Substitutions in an antibody Fv against a C_GCAxxG_C_C family protein

The target was a C_GCAxxG_C_C family protein from Rhodospirillales: MSERIETAIEIFGPENCNCSQAVAVAFGEDVGMEKPMAMDVARGFGGGIGRFGLTCGAVTGALMILGLKVSKDEPDEKKAKAKAYEMAGEFRTKFEARHGTMECKSLVGIDLSTEEGKKLNDEKKITRTLCPDFVRTAAEILDDMV

Starting Fv (heavy chain, HC, and light chain, LC, each numbered sequentially): VH: QVQLVQSGAEVKKPGSSVKVSCKASGGTLSYYPVSWVRQAPGQGLEWMGWIIPKDGIENYAQKFQGRVIITADESSNTAYMELNSLKSEDTAVYYCAKNGPPDDDSGYSSPRDPFGIWGQGTMVTVSS VL: DIVLTQTPLSLPVSLGDQASISCRSSQSLTLINGITFLHWYLQKPGQSPKLLIYKASNRASGVPDRFSGSGSGTDFTLKISRVEAEDLGVYFCSQMDVIFEATFGAGTKLELK

Modelled complex:
Amino acid sequence: MSERIETAIEIFGPENCNCSQAVAVAFGEDVGMEKPMAMDVARGFGGGIGRFGLTCGAVTGALMILGLKVSKDEPDEKKAKAKAYEMAGEFRTKFEARHGTMECKSLVGIDLSTEEGKKLNDEKKITRTLCPDFVRTAAEILDDMV
Amino acid sequence: QVQLVQSGAEVKKPGSSVKVSCKASGGTLSYYPVSWVRQAPGQGLEWMGWIIPKDGIENYAQKFQGRVIITADESSNTAYMELNSLKSEDTAVYYCAKNGPPDDDSGYSSPRDPFGIWGQGTMVTVSS
Amino acid sequence: DIVLTQTPLSLPVSLGDQASISCRSSQSLTLINGITFLHWYLQKPGQSPKLLIYKASNRASGVPDRFSGSGSGTDFTLKISRVEAEDLGVYFCSQMDVIFEATFGAGTKLELK
């Protein structure tokens, strides 16, 4: 198991990194992204893009890393875009094979954008309990691709 | 394979407390939730709560909230369940169980995963 | 709380019979992504429960293929194609809901006629 995978899991938390930040920070150095930049760029993607339950932050963080990897490897923009989309598709297939969806709301089973959903999450620690698995899955897929 | 070995049977008086231990061998508990389930004589199974030993996150069944304390000691690979203010109705076999399929070696499982590995059970008898 | 209702509560059989046990949930156990958190256990006399089927249809390691699980939403079934003596005991279904509240069915006792 890669040290990057363990790092992503350990730094995820409400007082540290959201899912997107956790993945981006754990893999950022290997694609030329320093920790401050990774924290900044990924910040808005927590809770499925700002708690709206859309794309899982572990997925968006991984796609940021894949985009930077493509930039290092492919200087031609048309080829870079094609390669990035290919890698995003491979990531999606592997993530969905394990979890069935990339949608945060569907993965956690509550709507974090509502006051009721936020209260349930705070009381029952739903994302804190479930999201490490999504972060681990994203990190494991990245470990094979980066 | 992980095995769960629980502490021995106990006889308690009403109003007292009991603390049952659940030690894992053959693998580390880590991010696997450890659940506690009880069974009164001749009755069905009743979930009490779980803990994730690595990060200390815990959840309790509503029925037991305020009476049960579930803890874990990662260094000894052991989980504990303490039930306070015992009543005769608490007479039961208490099981610990590791969440996740029995042969899961990934280091992680969800609380929504099945109870894959069970301890042998600890009989707790509450009588005056 | 989600209530799991098992039927029948007692199932007398002869060895070699087919057996079918139902578990009905008061709410859907199938998430939008299709994952279902319904599990089946067997408890033999004097023993701890053992996992048989998880997530509705997946057999646990070491469970014979005469056991199968099916269903989605609120209706689930455990089938045994040819009952053997070691299959006798009490069968429980279980679930853990989205807010981490777990419940069990009352059990189905599979016993000889």
């Amino acid at each position: 198991m890669s040290e990057r995978i363990e790092t992503a899991i350990e730094i995820f938390g409400p007082e540290n990194c959201n899912c997107s930040q956790a993945v981006a920070v754990a893999f950022g150095e290997d694609v030329g992204m320093e920790k401050p930049m990774a924290m900044d760029v990924a910040r808005g993607f927590g809770g499925g893009i700002g708690r709206f339950g859309l794309t899982c932050g572990a997925v968006t963080g991984a796609l940021m890393i894949l985009g930077l990897k493509v930039s290092k490897d492919e200087p031609d923009e048309k080829k870079a875009k094609a390669k990035a989309y290919e890698m995003a598709g491979e990531f999606r297939t592997k993530f969905e094979a394990r979890h069935g969806t990339m949608e945060c709301k569907s993965l956690v089973g509550i709507d974090l954008s509502t006051e009721e959903g936020k209260k349930l999450n705070d009381e029952k620690k739903i994302t804190r309990t479930l999201c490490p698995d999504f972060v681990r899955t994203a990190a494991e897929i990245l470990d094979d691709m980066v | 394979q992980v095995q769960l070995v629980q502490s021995g049977a106990e006889v308690k008086k009403p109003g007292s407390s009991v603390k049952v231990s659940c030690k894992a061998s053959g693998g580390t508990l880590s991010y696997y939730p450890v659940s506690w389930v009880r069974q009164a004589p001749g009755q069905g199974l009743e979930w009490m709560g779980w803990i994730i030993p690595k990060d200390g996150i815990e959840n309790y069944a509503q029925k037991f909230q305020g009476r049960v304390i579930i803890t874990a000691d990662e260094s000894s690979n052991t989980a504990y369940m303490e039930l306070n203010s015992l009543k005769s109705e608490d007479t039961a076999v208490y099981y610990c169980a590791k969440n996740g399929p029995p042969d899961d070696d990934s280091g992680y499982s969800s609380p929504r995963d099945p109870f894959g590995i069970w301890g042998q059970g600890t009989m707790v008898t509450v009588s005056s | 709380d989600i209530v799991l209702t098992q039927t029948p509560l007692s199932l007398p059989v002869s060895l070699g019979d087919q057996a079918s046990i139902s578990c009905r949930s008061s709410q859907s156990l199938t998430l939008i992504n299709g994952i279902t958190f319904l599990h089946w256990y067997l408890q033999k006399p004097g023993q701890s429960p053992k996992l048989l089927i998880y997530k509705a249809s997946n057999r646990a390691s070491g469970v014979p293929d005469r056991f199968s699980g099916s269903g989605s939403g609120t209706d689930f079934t455990l089938k045994i194609s040819r009952v053997e003596a070691e299959d006798l005991g009490v069968y429980f279904c279980s679930q853990m809901d989205v807010i981490f509240e777990a419940t069990f069915g009352a059990g189905t006792k599979l016993e000889l006629k």

All structures and binding outcomes described here were computed, not measured.

1. The first candidate carried HC P33L, HC D55N, HC P111A and LC I32P. In the starting design, which served as the baseline, HC P111 rested against target T129 and LC I32 grazed target S106, while the other two made no lasting contact. Following these substitutions, the Fv was predicted to bind far more weakly, and they were dropped. It could not be placed reliably on the target. Removing two prolines and adding another may have reshaped the loops.

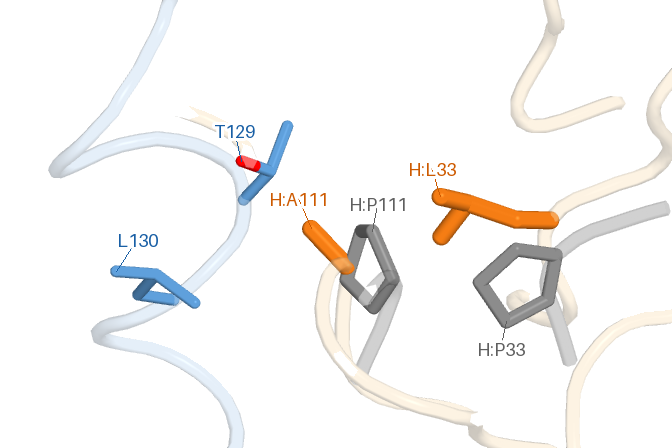
HC P111A and HC P33L with target T129 and L130; in close-ups, old side chains are gray, new ones orange and target residues blue. The close-ups each come from a single predicted structure, whose polar contacts are dashed; the discussion ignores those that don't recur across predictions.

2. HC T28S was paired with HC P111S. HC T28 had no stable partner, whereas HC P111, in CDR-H3, lay on target T129. The candidate bearing this pair fell far below the baseline in predicted binding and was discarded. Again, no dependable binding geometry emerged. Both candidates so far had lost HC P111, suggesting that its rigid ring held the loop in shape, though neither tested it alone.

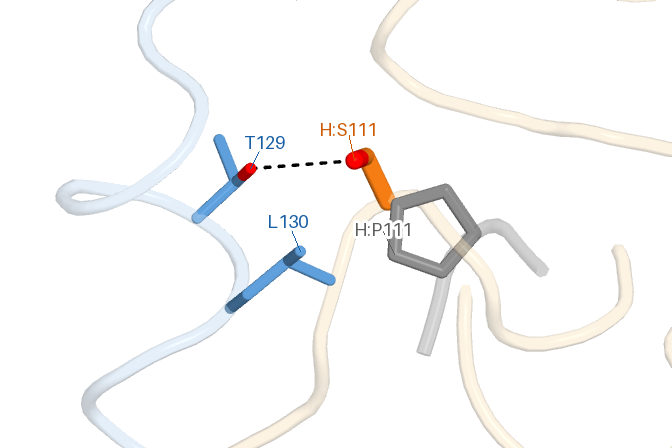
HC P111S with target T129 and L130.

3. Consider HC S106D with LC V98H. The serine had brushed target M1 and R136, and the valine had sat against target G109. Relative to the baseline, computed affinity was sharply lowered, and neither substitution was kept. The modelled complex was too uncertain to reveal a cause. A larger, polar histidine may have fitted poorly against the glycine, but the aspartate could also have been responsible.

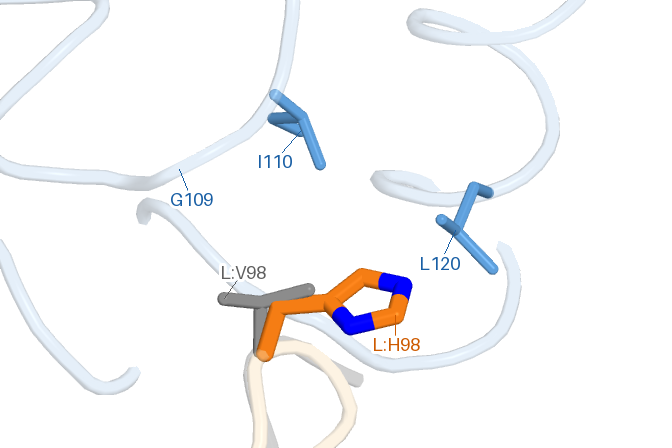
LC V98H with target G109, I110 and L120.

4. HC S30R and LC A56V replaced two residues with no steady hold on the target. Where these substitutions were made, predicted affinity climbed, and both entered the baseline. HC R30 formed a salt bridge with target E10, and neighboring HC Y31 gained hydrogen bonds to target E6 and E10 while also settling against E10. HC N59 lost its hydrogen bond to the target K124 backbone, and LC V98 left target G109. Since LC V56 remained out of contact, better pairing with the acidic helix was the likelier source of the gain.

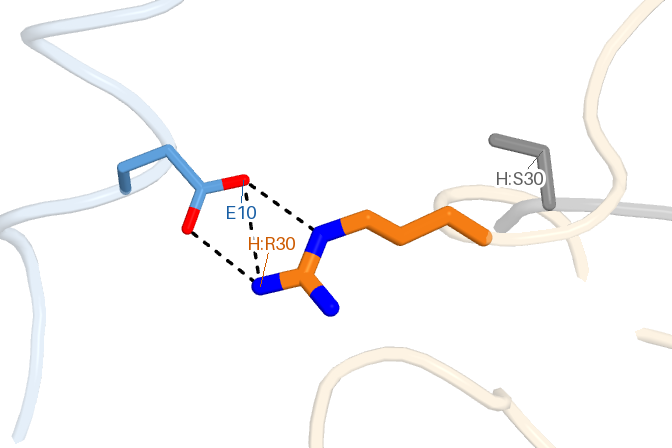
HC S30R with target E10.

5. Next came HC Y31G and LC I99V. The tyrosine had hydrogen-bonded to target E6 and E10 and leaned on I9 and E10; the isoleucine had touched target L120 and K124. Checked in silico, the pair looked like a downgrade, so the baseline stood. LC V99 kept both partners, but HC G31 had none. HC K54 traded its packing against target E10 for a salt bridge, apparently too little to replace the tyrosine's ring and hydroxyl.

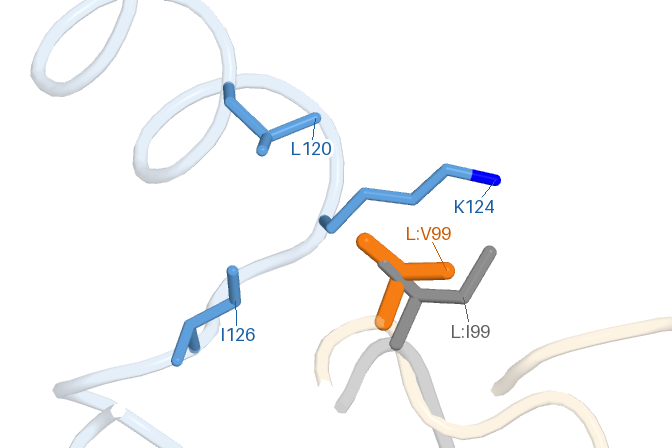
LC I99V with target L120, K124 and I126.

6. This candidate combined HC K54Y and HC S110N. The lysine had lain against target E10, and the serine had only just reached target L130 and D133. Predicted binding after these substitutions improved, and both were carried forward. HC Y54 now met the hydrophobic target I9. HC N110 rested on target L130 and hydrogen-bonded to D133, and HC Y31 added packing against target E6. The aromatic ring and the longer polar side chain may each have helped.

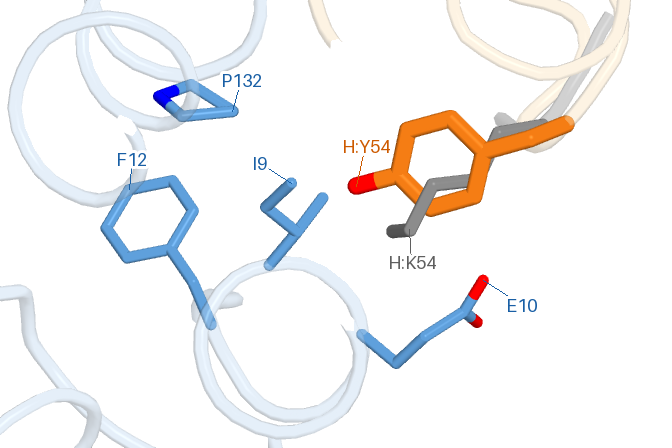
HC K54Y with target I9, E10, F12 and P132.

7. HC Y54W and LC I99M altered the tyrosine on target I9 and the isoleucine on target L120 and K124. Following these substitutions, the Fv was expected to bind about as strongly as before, and the baseline was retained. HC W54 spread across target I9, E10 and P132, while LC M99 kept the same partners. A backbone hydrogen bond to target R136 shifted from HC Y108 to HC S106. Both positions seemed tolerant, with no evident reward for a broader ring.

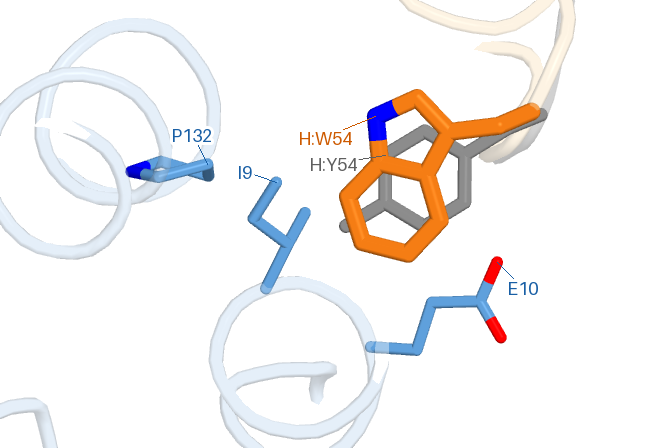
HC Y54W with target I9, E10 and P132.

8. HC Y31N was tried with LC I99V. By now the tyrosine touched target M1, E6, I9 and E10, hydrogen-bonding to both glutamates, and the isoleucine still met target L120 and K124. The candidate bearing these substitutions was predicted to underperform the baseline by a wide margin and was set aside. LC V99 again preserved its contacts, but HC N31 engaged nothing. Also lost were the HC R30 salt bridge and the hydrogen bonds from HC Y108 to target R136 and from HC N110 to target D133. The tyrosine probably steadied the interface beyond its own patch.

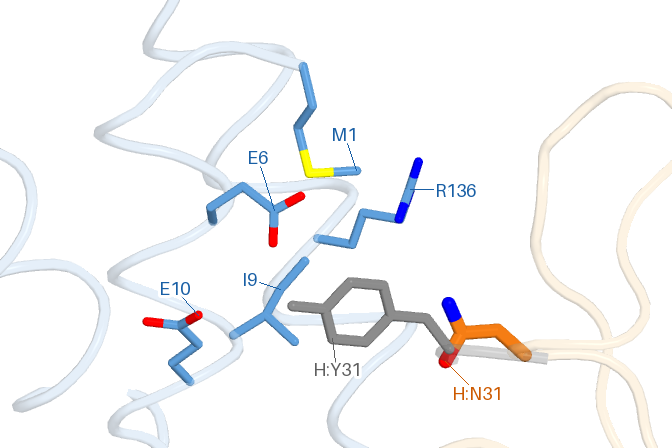
HC Y31N with target M1, E6, I9, E10 and R136.

9. Consider HC Y108W with LC I32L. The tyrosine had nestled among target I9, P132, D133 and R136, hydrogen-bonding to the T129 backbone and, through its own backbone, to R136. The isoleucine had skimmed target S106. Relative to the baseline, modelled affinity was lowered, and the pair was dropped. HC W108 kept the packing but neither hydrogen bond, and LC L32 settled on target S106. HC Y31 lost packing against target E6, and HC R112 lost its bond to the target L107 backbone. The bulkier ring may have nudged the loops out of position.

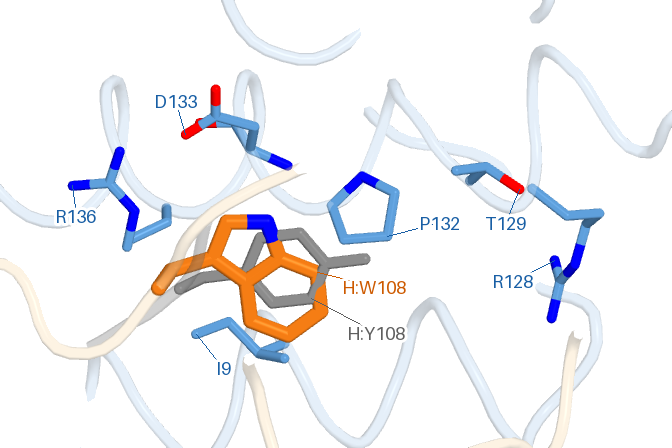
HC Y108W with target I9, R128, T129, P132, D133 and R136.

10. HC Y31W, HC Y108D, LC F100M and LC E101V came together. The tyrosines had covered the target's N-terminal helix and the patch around P132. The phenylalanine had lain on target I126, T129 and L130, and the glutamate had grazed target K124. Where these substitutions were made, predicted affinity fell steeply, and none was kept. No trustworthy placement was found. Aspartate near target D133 could have been repelled, but so many altered contacts left the cause open.

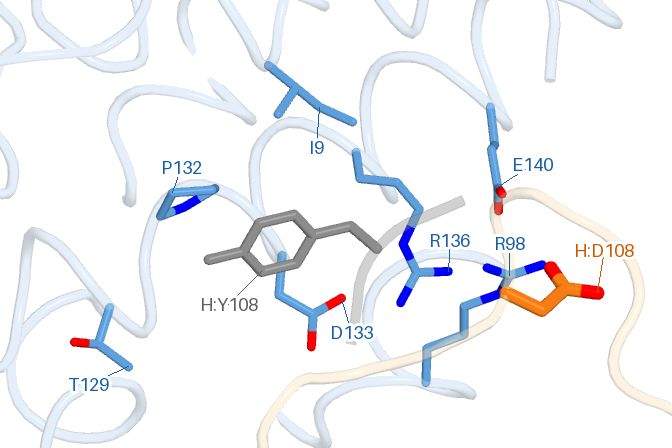
HC Y108D, with the candidate laid onto the earlier design's pose, beside target I9, R98, T129, P132, D133, R136 and E140.

11. This candidate carried HC G107E, LC T30L, LC I32P and LC F100L. HC G107 had lightly touched target M1, LC T30 had no partner, LC I32 had brushed target S106, and LC F100 had covered target I126, T129 and L130. Checked in silico, the set looked like an upgrade and joined the baseline. HC E107 lay against target M1 and hydrogen-bonded to its backbone, and LC P32 fitted against target S106 and G109. LC L100 kept the phenylalanine's partners, while LC L30 stayed unengaged. The new contacts presumably outweighed the loss of HC Y108's hydrogen bonds, though no substitution could be credited alone.

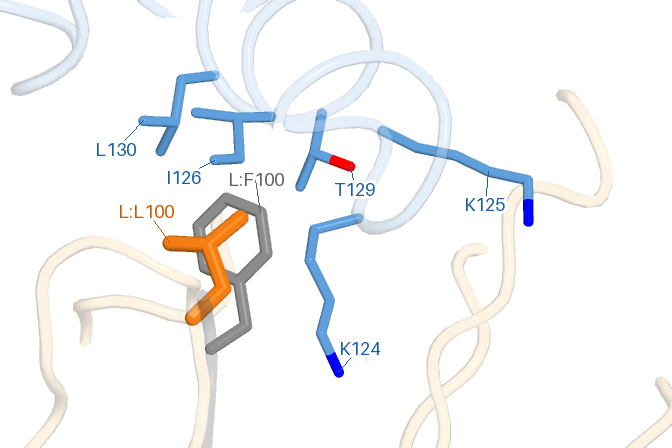
LC F100L with target K124, K125, I126, T129 and L130.

12. HC R30Y, HC N59G, LC I99S and LC L100V followed. HC R30 had formed the salt bridge with target E10, and HC N59 had skimmed target K124. LC I99 had rested on target L120 and K124, and LC L100 on target I126, T129 and L130. Predicted binding after these substitutions was greatly reduced, so the baseline stood. HC Y30 and LC S99 made only glancing contact, and HC G59 and LC V100 made none. HC E107 released target M1, and HC Y31 lost its bond to target E6. New packing of HC Y32 on target R136 and HC I52 on target T129 apparently could not offset the lost charge pairing and hydrophobic cover.

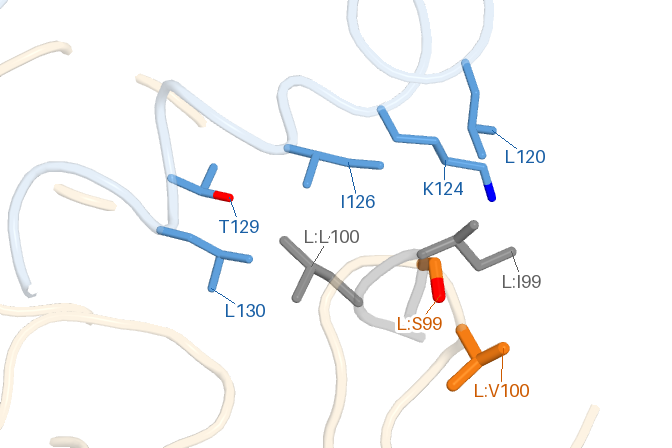
LC I99S and LC L100V with target L120, K124, I126, T129 and L130.

13. HC R112K was paired with LC L100I. The arginine had hydrogen-bonded to the backbone of target L107 and V108 and leaned on L130; the leucine had touched target I126, T129 and L130. Following these substitutions, the Fv was predicted to bind far more weakly, and both were discarded. LC I100 kept its partners, but HC K112 retained only the packing. HC Y31 and HC E107 also loosened their hold on target M1. Lysine probably could not replace arginine's branched tip, which can donate hydrogen bonds to adjacent backbone carbonyls.

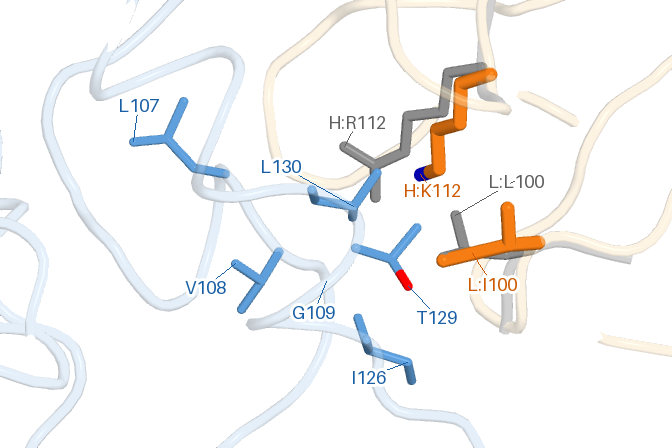
LC L100I and HC R112K with target L107, V108, G109, I126, T129 and L130.

14. The next set was HC I57F, HC S106E, HC E107M and LC L100Y. HC I57 had lain along target K125 and R128, HC S106 had grazed target R136, HC E107 had held target M1, and LC L100 had covered target I126, T129 and L130. The candidate bearing them was predicted to perform like the baseline and was not adopted. HC F57 kept its partners and HC M107 touched target M1 and R136, but HC E106 and LC Y100 were unengaged. Other contacts lapsed, including HC R112's bond to target V108. LC V98 moved onto target I126 and L130, and HC I52 onto target T129, perhaps compensating for the leucine.

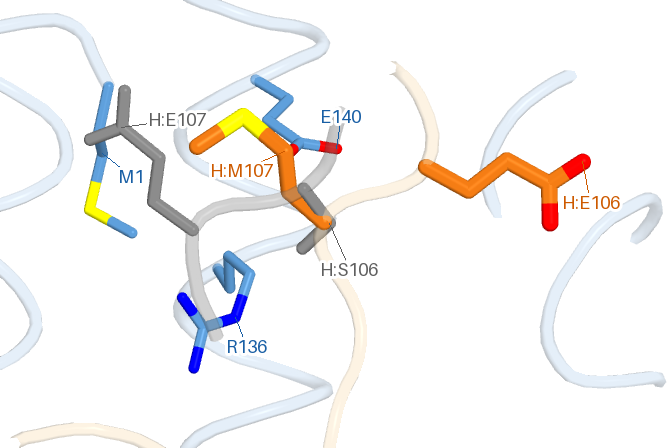
HC E107M and HC S106E, with the old binder laid onto the new pose, beside target M1, R136 and E140.

15. Consider HC I52V, HC S106R, HC E107F and HC Y108R. The isoleucine had brushed target T129 and the serine target R136. The glutamate had bonded to target M1, and the tyrosine had sat among target I9, P132, D133 and R136. Relative to the baseline, computed affinity was lowered, and the set was dropped. HC R108 only skimmed target R98, D133 and E140, and the other three made no stable contact. Losing the tyrosine's packing and the hold on target M1 probably contributed.

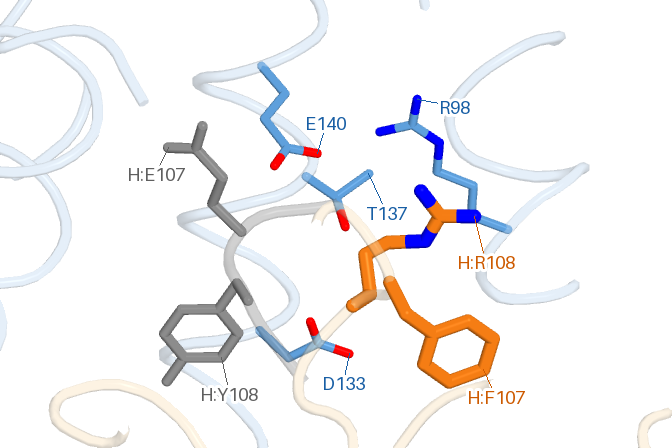
HC Y108R and HC E107F, with the old binder laid onto the new pose, beside target R98, D133, T137 and E140.

16. HC S106L was combined with LC F37Y. The serine had only just reached target R136, and the phenylalanine had no steady partner. Predicted binding after these substitutions improved, and both were kept. HC L106 rested against target R136, while LC Y37 remained out of contact. Leucine may have suited the arginine's hydrocarbon stem, which neither glutamate nor arginine at this position had engaged, although an indirect effect of LC Y37 could not be excluded.

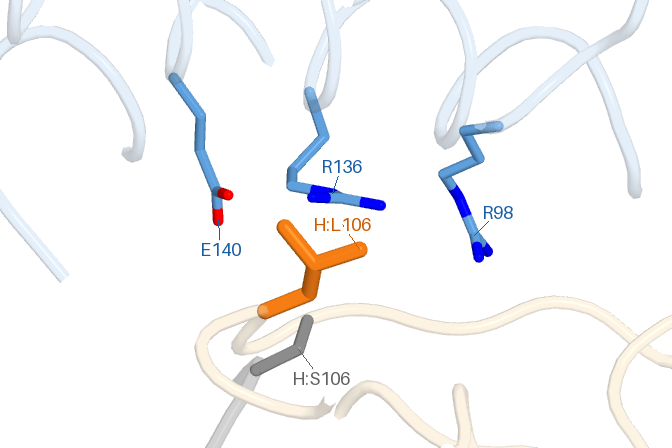
HC S106L with target R98, R136 and E140.

Candidate 16 was the best overall, with a confidently modelled interface and far better predicted binding than the start. It carried HC S30R, K54Y, S106L, G107E and S110N, and LC T30L, I32P, F37Y, A56V and F100L.

Final sequence: VH: QVQLVQSGAEVKKPGSSVKVSCKASGGTLRYYPVSWVRQAPGQGLEWMGWIIPYDGIENYAQKFQGRVIITADESSNTAYMELNSLKSEDTAVYYCAKNGPPDDDLEYSNPRDPFGIWGQGTMVTVSS VL: DIVLTQTPLSLPVSLGDQASISCRSSQSLLLPNGITYLHWYLQKPGQSPKLLIYKVSNRASGVPDRFSGSGSGTDFTLKISRVEAEDLGVYFCSQMDVILEATFGAGTKLELK

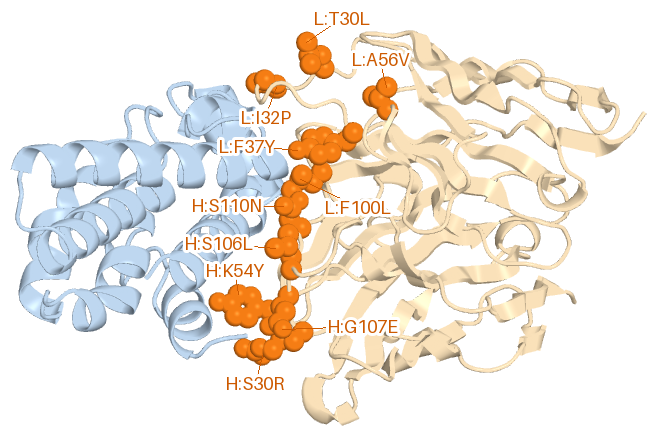
The whole final complex, with the target pale blue, the binder pale orange and side chains that differ from the start as orange spheres.

The predictions favored an interface centered on CDR-H3: arginine at HC 112 for the target L107 and V108 backbone, proline at HC 111 on target T129, and tyrosine at HC 108 among target I9, P132, D133 and R136. Around these, they favored asparagine at HC 110 for target D133, leucine at HC 106 for target R136 and glutamate at HC 107 for target M1. The target's N-terminal region was best matched by a positive charge at HC 30, tyrosine at HC 31 and an aromatic ring at HC 54, although the bonds to target E6 and E10 were not evident in the final complex. On the light chain, the predictions favored proline at LC 32 and hydrophobic side chains at LC 99 and LC 100, covering target L120, I126 and L130.

They disfavored candidates that shrank HC Y31, replaced HC Y108, P111 or R112, or shortened LC 99 and LC 100 together. Because every candidate carried several substitutions, each of these preferences remains an inference.